# Fitting a nanobody to a charged and greasy helix

How does a binder cover hydrophobic side chains that sit right beside charged ones? Burying leucine and isoleucine is favorable, but stripping water from a neighboring lysine or glutamate is costly unless a polar partner takes its place. This site on an HTH domain-containing protein from Enterococcus poses that problem along a helix and its surroundings.

Target sequence: MGIEFSERQMKILYFLIENEHTTYKELSEQLYVSTKTISKDILILKEIIQKMPGVQMLVQPKKGVSLIGKKETLRNLLSSHKINIADSPEDRLTYV

Starting nanobody: QVQLQESGGGLVQAGGSLRLSCAASGRIDDIIRVGWYRQAPGKERELVATIAISGPKIYADSVRGRFTIARDNAKNTVYLQMNSLNPEDTAVYYCNAKVLDDDGYGGPDYWGQGTQVTVSS

The two are predicted to dock like this:
């Protein structure tokens, strides 16, 4: 699978690797985005992480999100990825 | 609730190109990501490509380098550009969207009706 992470998604993953648990409110404050934006990021990350052996992202209503298992695998993945950063709001429009 | 309307399928010769479109309507602000799946006769439905609202993309290895997924925010439409098509790409292609629940901790998938792509030699 070819997988991309946004810069914000990488920040969320590093935060969870370091802290193991956080809340949507805490991430919202740290990253300067709405809790709705955090929710969308977390659910995308959960889809990606559930395909990885030995690590799990647990999302619990009103308790937040946790990263459980062998975090070294995730650290290695993140250190090997290039950040795909948009230069404009509409940077992914493609017409044929 | 989100509705997905697919278009752009058809018959094309090997080596040719098609562009699929998936137009979303309804509670589109809650969409997390949109993607394309395909199912050939006698096979399981498989992922082709996804694009998150935040921008990141995922491609199946079998289509990487040949297919491109892109999003037009103004039209709430996701495109799948399919180049260098071969007969093994013949399938029904389904649009799929994951949509955030009201509580923000989960989200159901919504599916389009499917569009047939047939690649002849």
């Amino acid at each position: 699978m070819g997988i991309e992470f946004s810069e914000r998604q990488m920040k969320i993953l590093y935060f969870l690797i370091e802290n193991e648990h956080t809340t949507y409110k805490e991430l919202s404050e740290q990253l300067y985005v709405s809790t709705k934006t955090i929710s969308k990021d977390i659910l995308i990350l959960k889809e990606i992480i559930q395909k990885m052996p030995g690590v799990q992202m647990l999302v619990q209503p009103k308790k937040g999100v946790s990263l459980i298992g062998k975090k070294e695998t995730l650290r290695n993945l993140l250190s090997s990825h290039k950040i795909n950063i948009a230069d404009s709001p509409e940077d992914r429009l493609t017409y044929v | 609730q989100v509705q997905l309307q697919e278009s752009g399928g058809g018959l094309v010769q090997a080596g040719g190109s098609l562009r699929l479109s998936c137009a979303a309507s309804g509670r589109i602000d809650d969409i997390i990501r949109v993607g394309w799946y395909r199912q050939a006769p006698g096979k399981e439905r498989e992922l082709v490509a996804t694009i998150a609202i935040s921008g990141p993309k995922i491609y199946a290895d079998s289509v990487r380098g040949r297919f491109t997924i892109a999003r037009d925010n103004a039209k709430n439409t996701v495109y799948l550009q399919m180049n260098s098509l071969n007969p093994e790409d013949t399938a029904v292609y389904y649009c799929n969207a994951k949509v955030l629940d009201d509580d923000g901790y989960g989200g159901p998938d919504y599916w389009g009706q499917g569009t047939q792509v047939t690649v002849s030699s």

Residues are numbered sequentially along each chain, without an antibody numbering scheme. All structures and outcomes here are computed predictions, and none has been checked by experiment.

## Design 1

In the starting nanobody, R33 of CDR1 lies against target I44 and forms a salt bridge with target E47. In CDR3, K98 grazes the same glutamate and G106 grazes target L43. What does R33->K + K98->R + G106->I do?

Predicted affinity is far lower, so the starting design stays. No reliable binding pose emerges. The charges are preserved, but lysine may not reproduce arginine's reach, or isoleucine may crowd the loop.

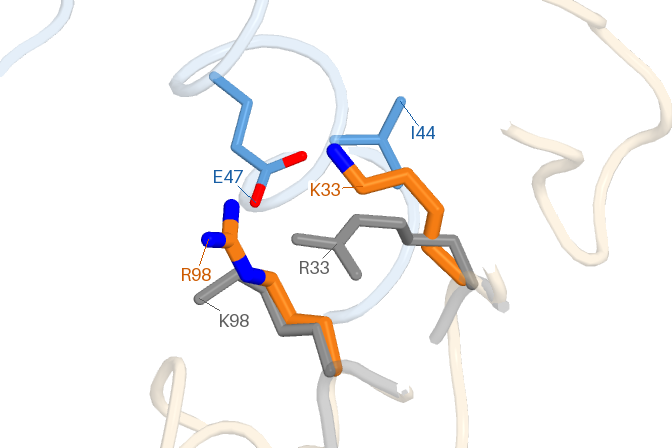
R33->K and K98->R are laid onto the earlier pose near target I44 and E47, with old side chains gray, new ones orange and target residues blue. Only one of the repeated predictions is pictured each time, with dashes for its possible hydrogen bonds; the text counts only contacts that most of the models share.

## Design 2

In CDR1, the backbone of D29 hydrogen-bonds to target K40, and D30 makes a salt bridge with target K36. How does D29->E + D30->Q fare?

Far lower predicted affinity rules this pair out. The nanobody cannot be placed with confidence. Both side chains grow longer and position 30 loses its charge, either of which could spoil the match to the target's lysines.

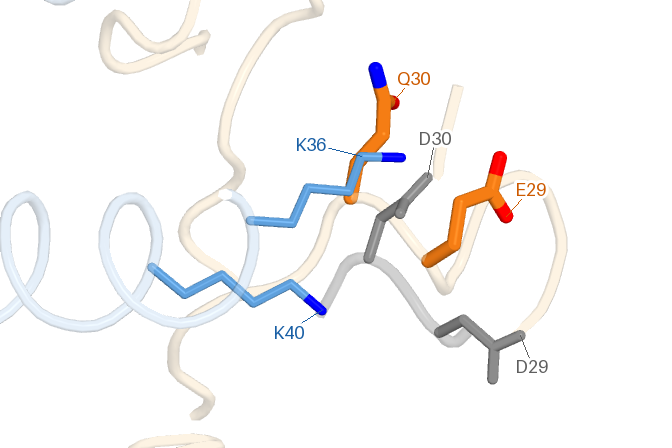
D29->E and D30->Q are shown with target K36 and K40.

## Design 3

I32 of CDR1 nestles among target K40, L43 and I44, while G104 of CDR3 hydrogen-bonds through its backbone to target S39. What follows from I32->Y + G104->F?

The design has much lower predicted affinity than the start and is dropped. Its pose is too uncertain to read. A ring may be too large for the space at position 32, or CDR3 may need glycine's flexibility.

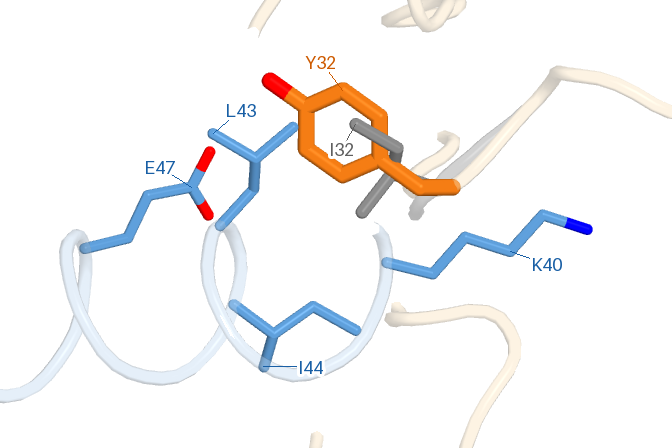
I32->Y is shown with target K40, L43, I44 and E47.

## Design 4

K57 of CDR2 rests on target E4 and hydrogen-bonds to it through the backbone. What happens when K57->E reverses the charge?

Predicted affinity is higher, making this the best design so far. E57 has no steady contact with the target, and the pose shifts. Binder S54 gains a backbone hydrogen bond to target Q9, binder P56 trades target E4 for I48, and binder R33 comes off target I44. Repulsion from target E4 may nudge the loop into a better position, but the contacts offer no direct explanation.

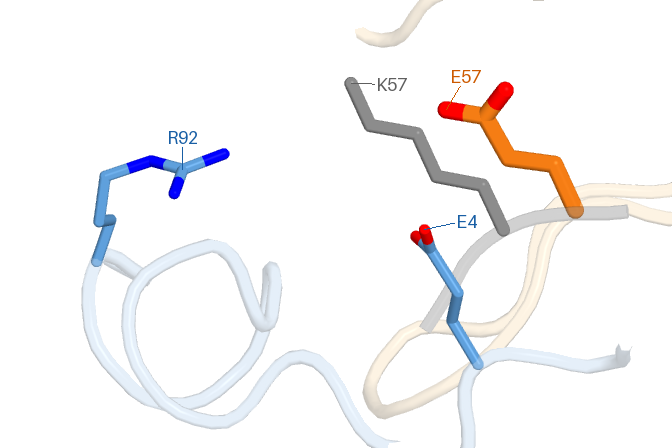
K57->E is shown with target E4 and R92.

## Design 5

In CDR2, A52 touches target I44, S54 has its backbone hydrogen bond to target Q9, and P56 lies against target I3, F5 and I48. How does A52->Y + S54->T + P56->L compare?

All three mutations carry forward, because predicted affinity is higher. Y52 covers target I44 and hydrogen-bonds to target E47, L56 rests on target I48, and T54 only brushes target Q9 and I44. In the shifted pose, binder I32 meets target K40, binder I53 meets target I44, and binder K98 forms a salt bridge with target E47.

Covering the isoleucines while giving the nearby glutamate polar partners plausibly explains the gain, though no single mutation can claim it.

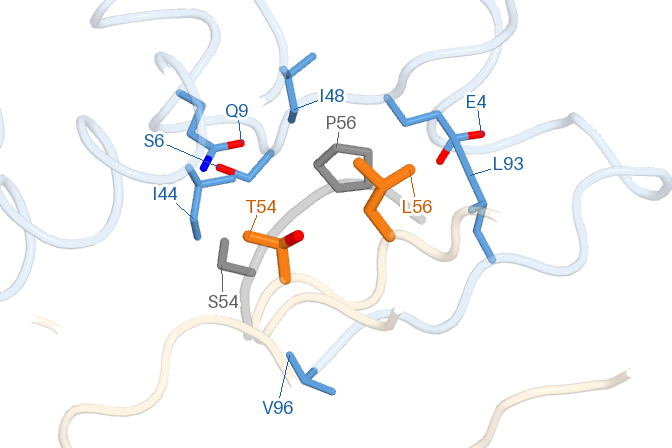
P56->L and S54->T are shown with target residues including Q9, I44 and I48.

## Design 6

E57 of CDR2 has no steady partner. Y105 of CDR3 lies against target Y24, V59, P61 and K62, and hydrogen-bonds to that lysine's backbone. What does E57->K + Y105->D do?

Predicted affinity comes out lower, and design 5 stays. K57 grazes target T94 and Y95, and D105 grazes target L43, K46 and P61. As the pose moves, binder K98 loses target E47 and binder G104 loses its bond to target S39. Aspartate probably cannot replace the ring's broad surface, although undoing the helpful mutation at position 57 may also contribute.

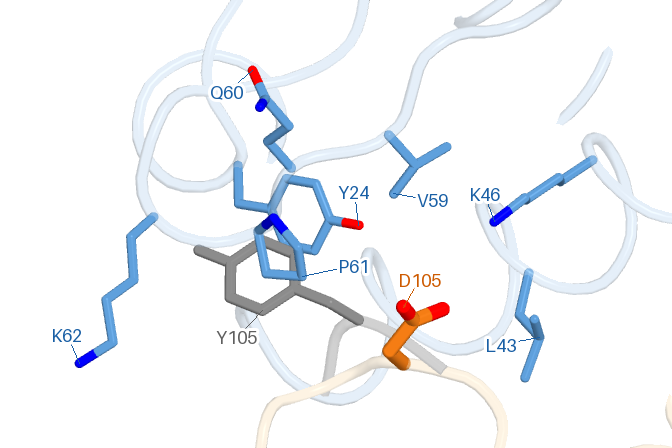
Y105->D is shown with target residues including Y24, V59, P61 and K62.

## Design 7

R33 of CDR1 lies along target E47 in a salt bridge, and L100 of CDR3 sits on target S39. What comes of R33->V + L100->F?

Predicted affinity falls far below that of design 5, so neither is kept. No dependable pose is found. Valine cannot pair with glutamate, and phenylalanine may crowd the helix, but the two effects cannot be separated here.

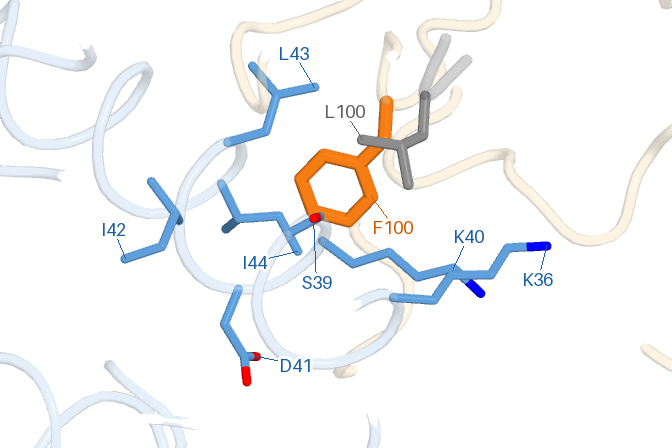
L100->F is laid onto the earlier pose beside target residues including K36, S39, K40 and L43.

## Design 8

With binder L100 left in place, how does R33->S, which replaces the CDR1 arginine paired with target E47, fare alone?

This one mutation makes predicted affinity far lower and is discarded. The complex has no convincing arrangement. Serine is short and neutral, so the lost salt bridge is the likely cause. The lysine and valine designs, though mixed with other mutations, also fit a preference for arginine.

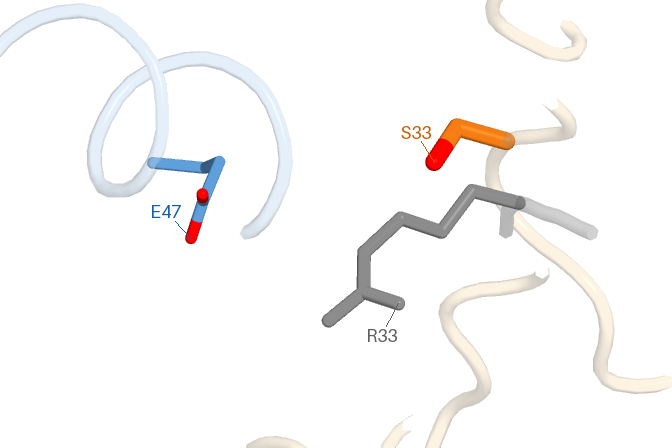
R33->S is shown with target E47.

## Design 9

Y52 of CDR2 touches target I44 and hydrogen-bonds to target E47. K98 of CDR3 lies against target L43 and E47, forming a salt bridge with the latter. What about Y52->V + K98->G?

The result is much lower predicted affinity, leaving design 5 in place. The pose is unresolved. Neither new side chain can bond to the glutamate, which may be left short of partners.

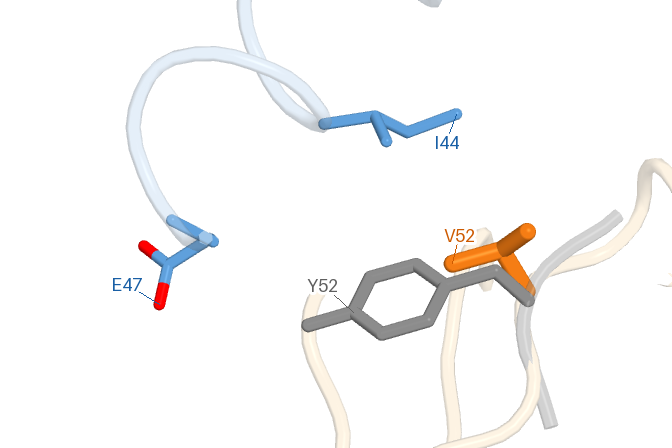
Y52->V is shown with target I44 and E47.

## Design 10

I32 of CDR1 fills the space between target K40, L43 and I44. What is the effect of removing its side chain with I32->G?

Predicted affinity is far lower, and I32 is retained. No trustworthy pose remains. Glycine probably leaves a gap over the hydrophobic face of the helix, and it may also loosen CDR1.

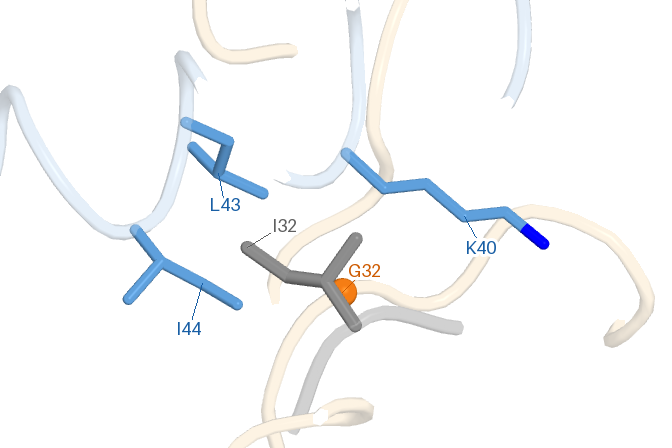
I32->G is shown with target K40, L43 and I44.

## Design 11

Y52 of CDR2 offers a ring to target I44 and a hydrogen bond to target E47. How does the purely aliphatic Y52->I compare?

With isoleucine, predicted affinity is much lower, so tyrosine stays. The nanobody's placement is uncertain. Losing the hydrogen bond may matter, but earlier designs dock with alanine here, so isoleucine's branched shape may also fit poorly.

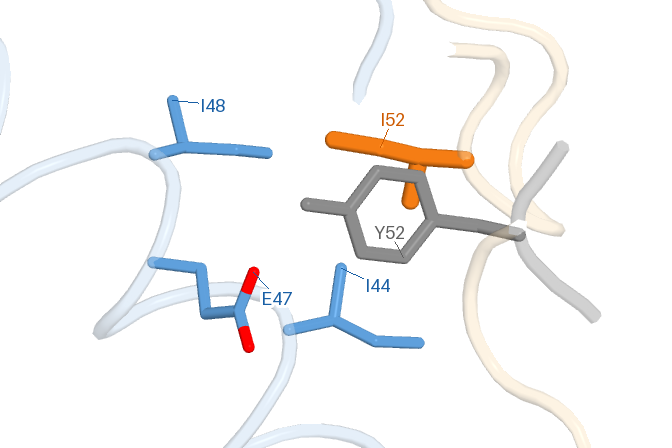
Y52->I is shown with target I44, E47 and I48.

## Design 12

In CDR3, K98 touches target L43 and pairs with target E47, while the backbone of G104 bonds to target S39. What does K98->L + G104->M bring?

It brings far lower predicted affinity, and design 5 remains the best design so far. There is no reliable pose to inspect. Leucine keeps a hydrocarbon surface but gives up the charge, and methionine may restrict a backbone shape that glycine allows.

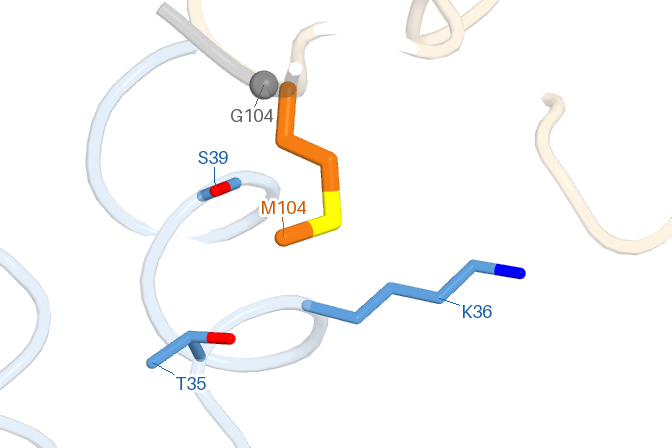
G104->M is shown with target T35, K36 and S39.

## Design 13

Further along CDR3, G106 only brushes target L43, and P108 has no steady target contact. What happens with G106->S + P108->E?

Higher predicted affinity makes this the best design so far. S106 still only brushes target L43, and E108 finds no steady partner. The pose shifts: binder K98 lies less closely against target E47 but keeps the salt bridge, and binder Y105 stops resting on target K62 but keeps the hydrogen bond. These contacts do not explain the gain, which might come from a change in loop shape.

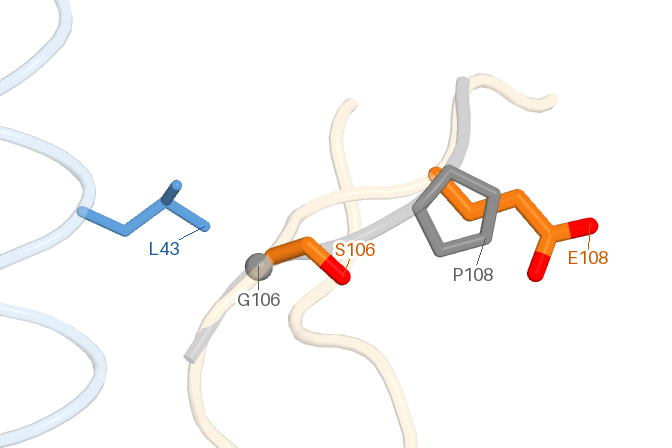
G106->S and P108->E are shown with target L43.

## Design 14

D30 of CDR1 pairs with target K36, L56 of CDR2 rests on target I48, and G104 of CDR3 bonds to target S39. How does D30->S + L56->P + G104->S fare?

Predicted affinity is lower than for design 13, which stays. S30 hydrogen-bonds to target K36 in place of the salt bridge, P56 grazes target E4, and S104 grazes target P61. In the shifted pose, binder I58 gains target I3 and binder L100 gains target K40. However, binder K98 loses its salt bridge, and binder Y105 loses target V59 and its bond to target K62. The losses seem to outweigh the new packing.

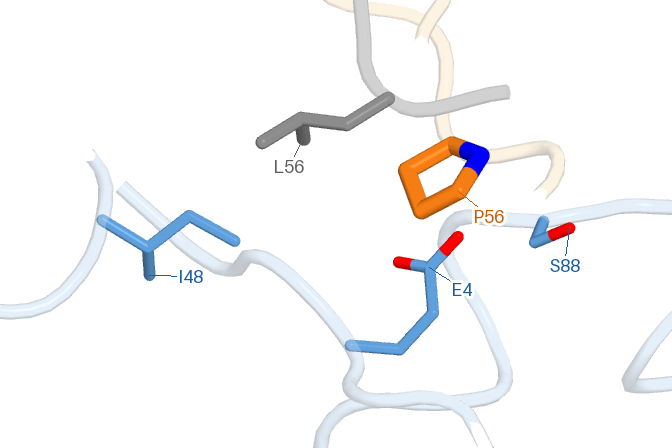
L56->P is shown with target E4, I48 and S88.

## Design 15

I53 of CDR2 lies on target K40 and I44, and L100 of CDR3 on target S39. What results from the hydrophobic exchanges I53->W + L100->I?

The pair gives lower predicted affinity and is set aside. W53 keeps the same partners, while I100 moves onto target K36, K40 and L43. As the pose adjusts, binder G104 gains a backbone hydrogen bond to target Y24, and binder Y105 settles against target K62. The contacts do not account for the decline, though strain from the new shapes is possible.

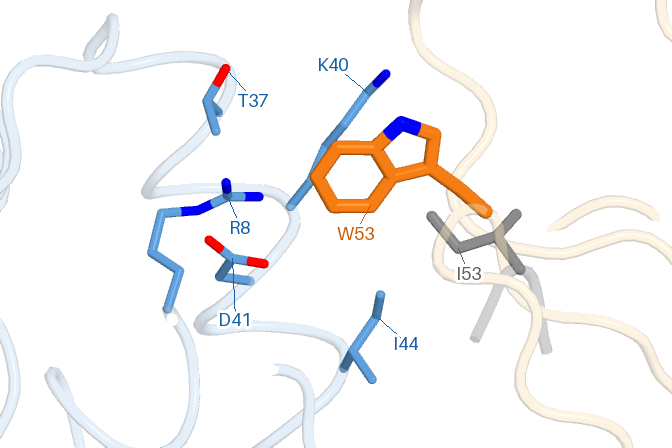
I53->W is shown with target R8, T37, K40, D41 and I44.

## Design 16

In CDR3, K98 pairs with target E47, L100 touches target S39, and Y105 covers target Y24, V59 and P61 while bonding to the backbone of target K62. What does K98->Y + L100->Y + Y105->D do?

Predicted affinity ends up far lower, so none is adopted. No credible pose is found. Design 6 still docks with D105, which suggests that the lost charge at 98 or the added bulk at 98 and 100 does further harm, although the backgrounds differ.

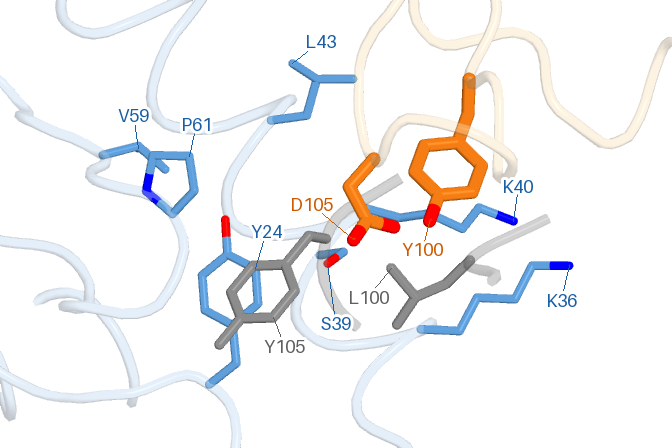
Y105->D and L100->Y are shown with target residues including Y24, S39, V59 and P61.

## Design 17

I32 of CDR1 contacts target K40, L43 and I44, and Y52 of CDR2 spans target I44 and E47. How does I32->R + Y52->L compare?

Design 13 stays, since predicted affinity is much lower. The binding geometry is uncertain. Arginine would bring positive charge onto a hydrophobic patch beside target K40, and leucine cannot hydrogen-bond to target E47. Either could be responsible.

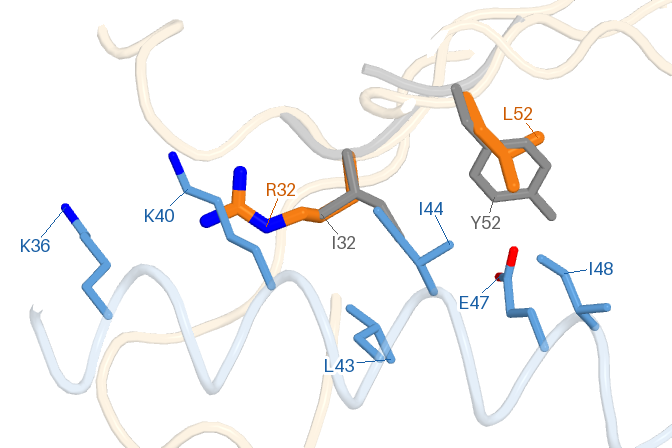
I32->R and Y52->L are laid onto the earlier pose near target residues including K40, L43, I44 and E47.

## What the predictions favor

Design 13 is the best overall, with far higher predicted affinity than the start and a confidently modelled interface. It carries A52->Y + S54->T + P56->L + K57->E + G106->S + P108->E.

Final sequence: QVQLQESGGGLVQAGGSLRLSCAASGRIDDIIRVGWYRQAPGKERELVATIYITGLEIYADSVRGRFTIARDNAKNTVYLQMNSLNPEDTAVYYCNAKVLDDDGYSGEDYWGQGTQVTVSS

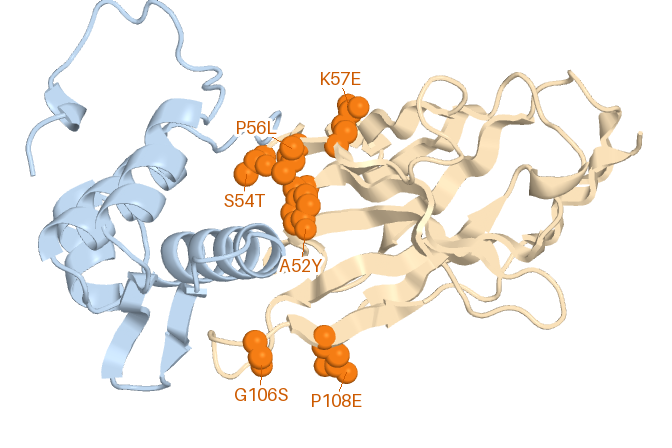
The final complex is shown with the target pale blue, the binder pale orange and the side chains that differ from the start as orange spheres.

The predictions favor a binder that covers the helix's hydrophobic face and gives the neighboring charges partners. Aliphatic side chains at binder positions 32, 53 and 56 cover target K40, L43, I44 and I48. Positive R33 and K98 on the binder pair with target E47, and binder Y52 serves both purposes, touching target I44 while bonding to that glutamate. Single mutations give the firmest support to binder I32, R33 and Y52.

Combined mutations suggest, less directly, keeping an aspartate at binder position 30 for target K36, leucine at 100 and glycine at 104 beside target S39, and tyrosine at 105 against target Y24, V59 and P61. Positions with little direct contact matter too: the predictions prefer binder E57, and S106 together with E108.

They disfavor taking away the partners of target E47, stripping the side chain from binder position 32, and putting a branched aliphatic residue at 52. Extra bulk at binder positions 32, 53, 100 or 104 appears only in combined designs with lower predicted affinity, so it is best avoided as well.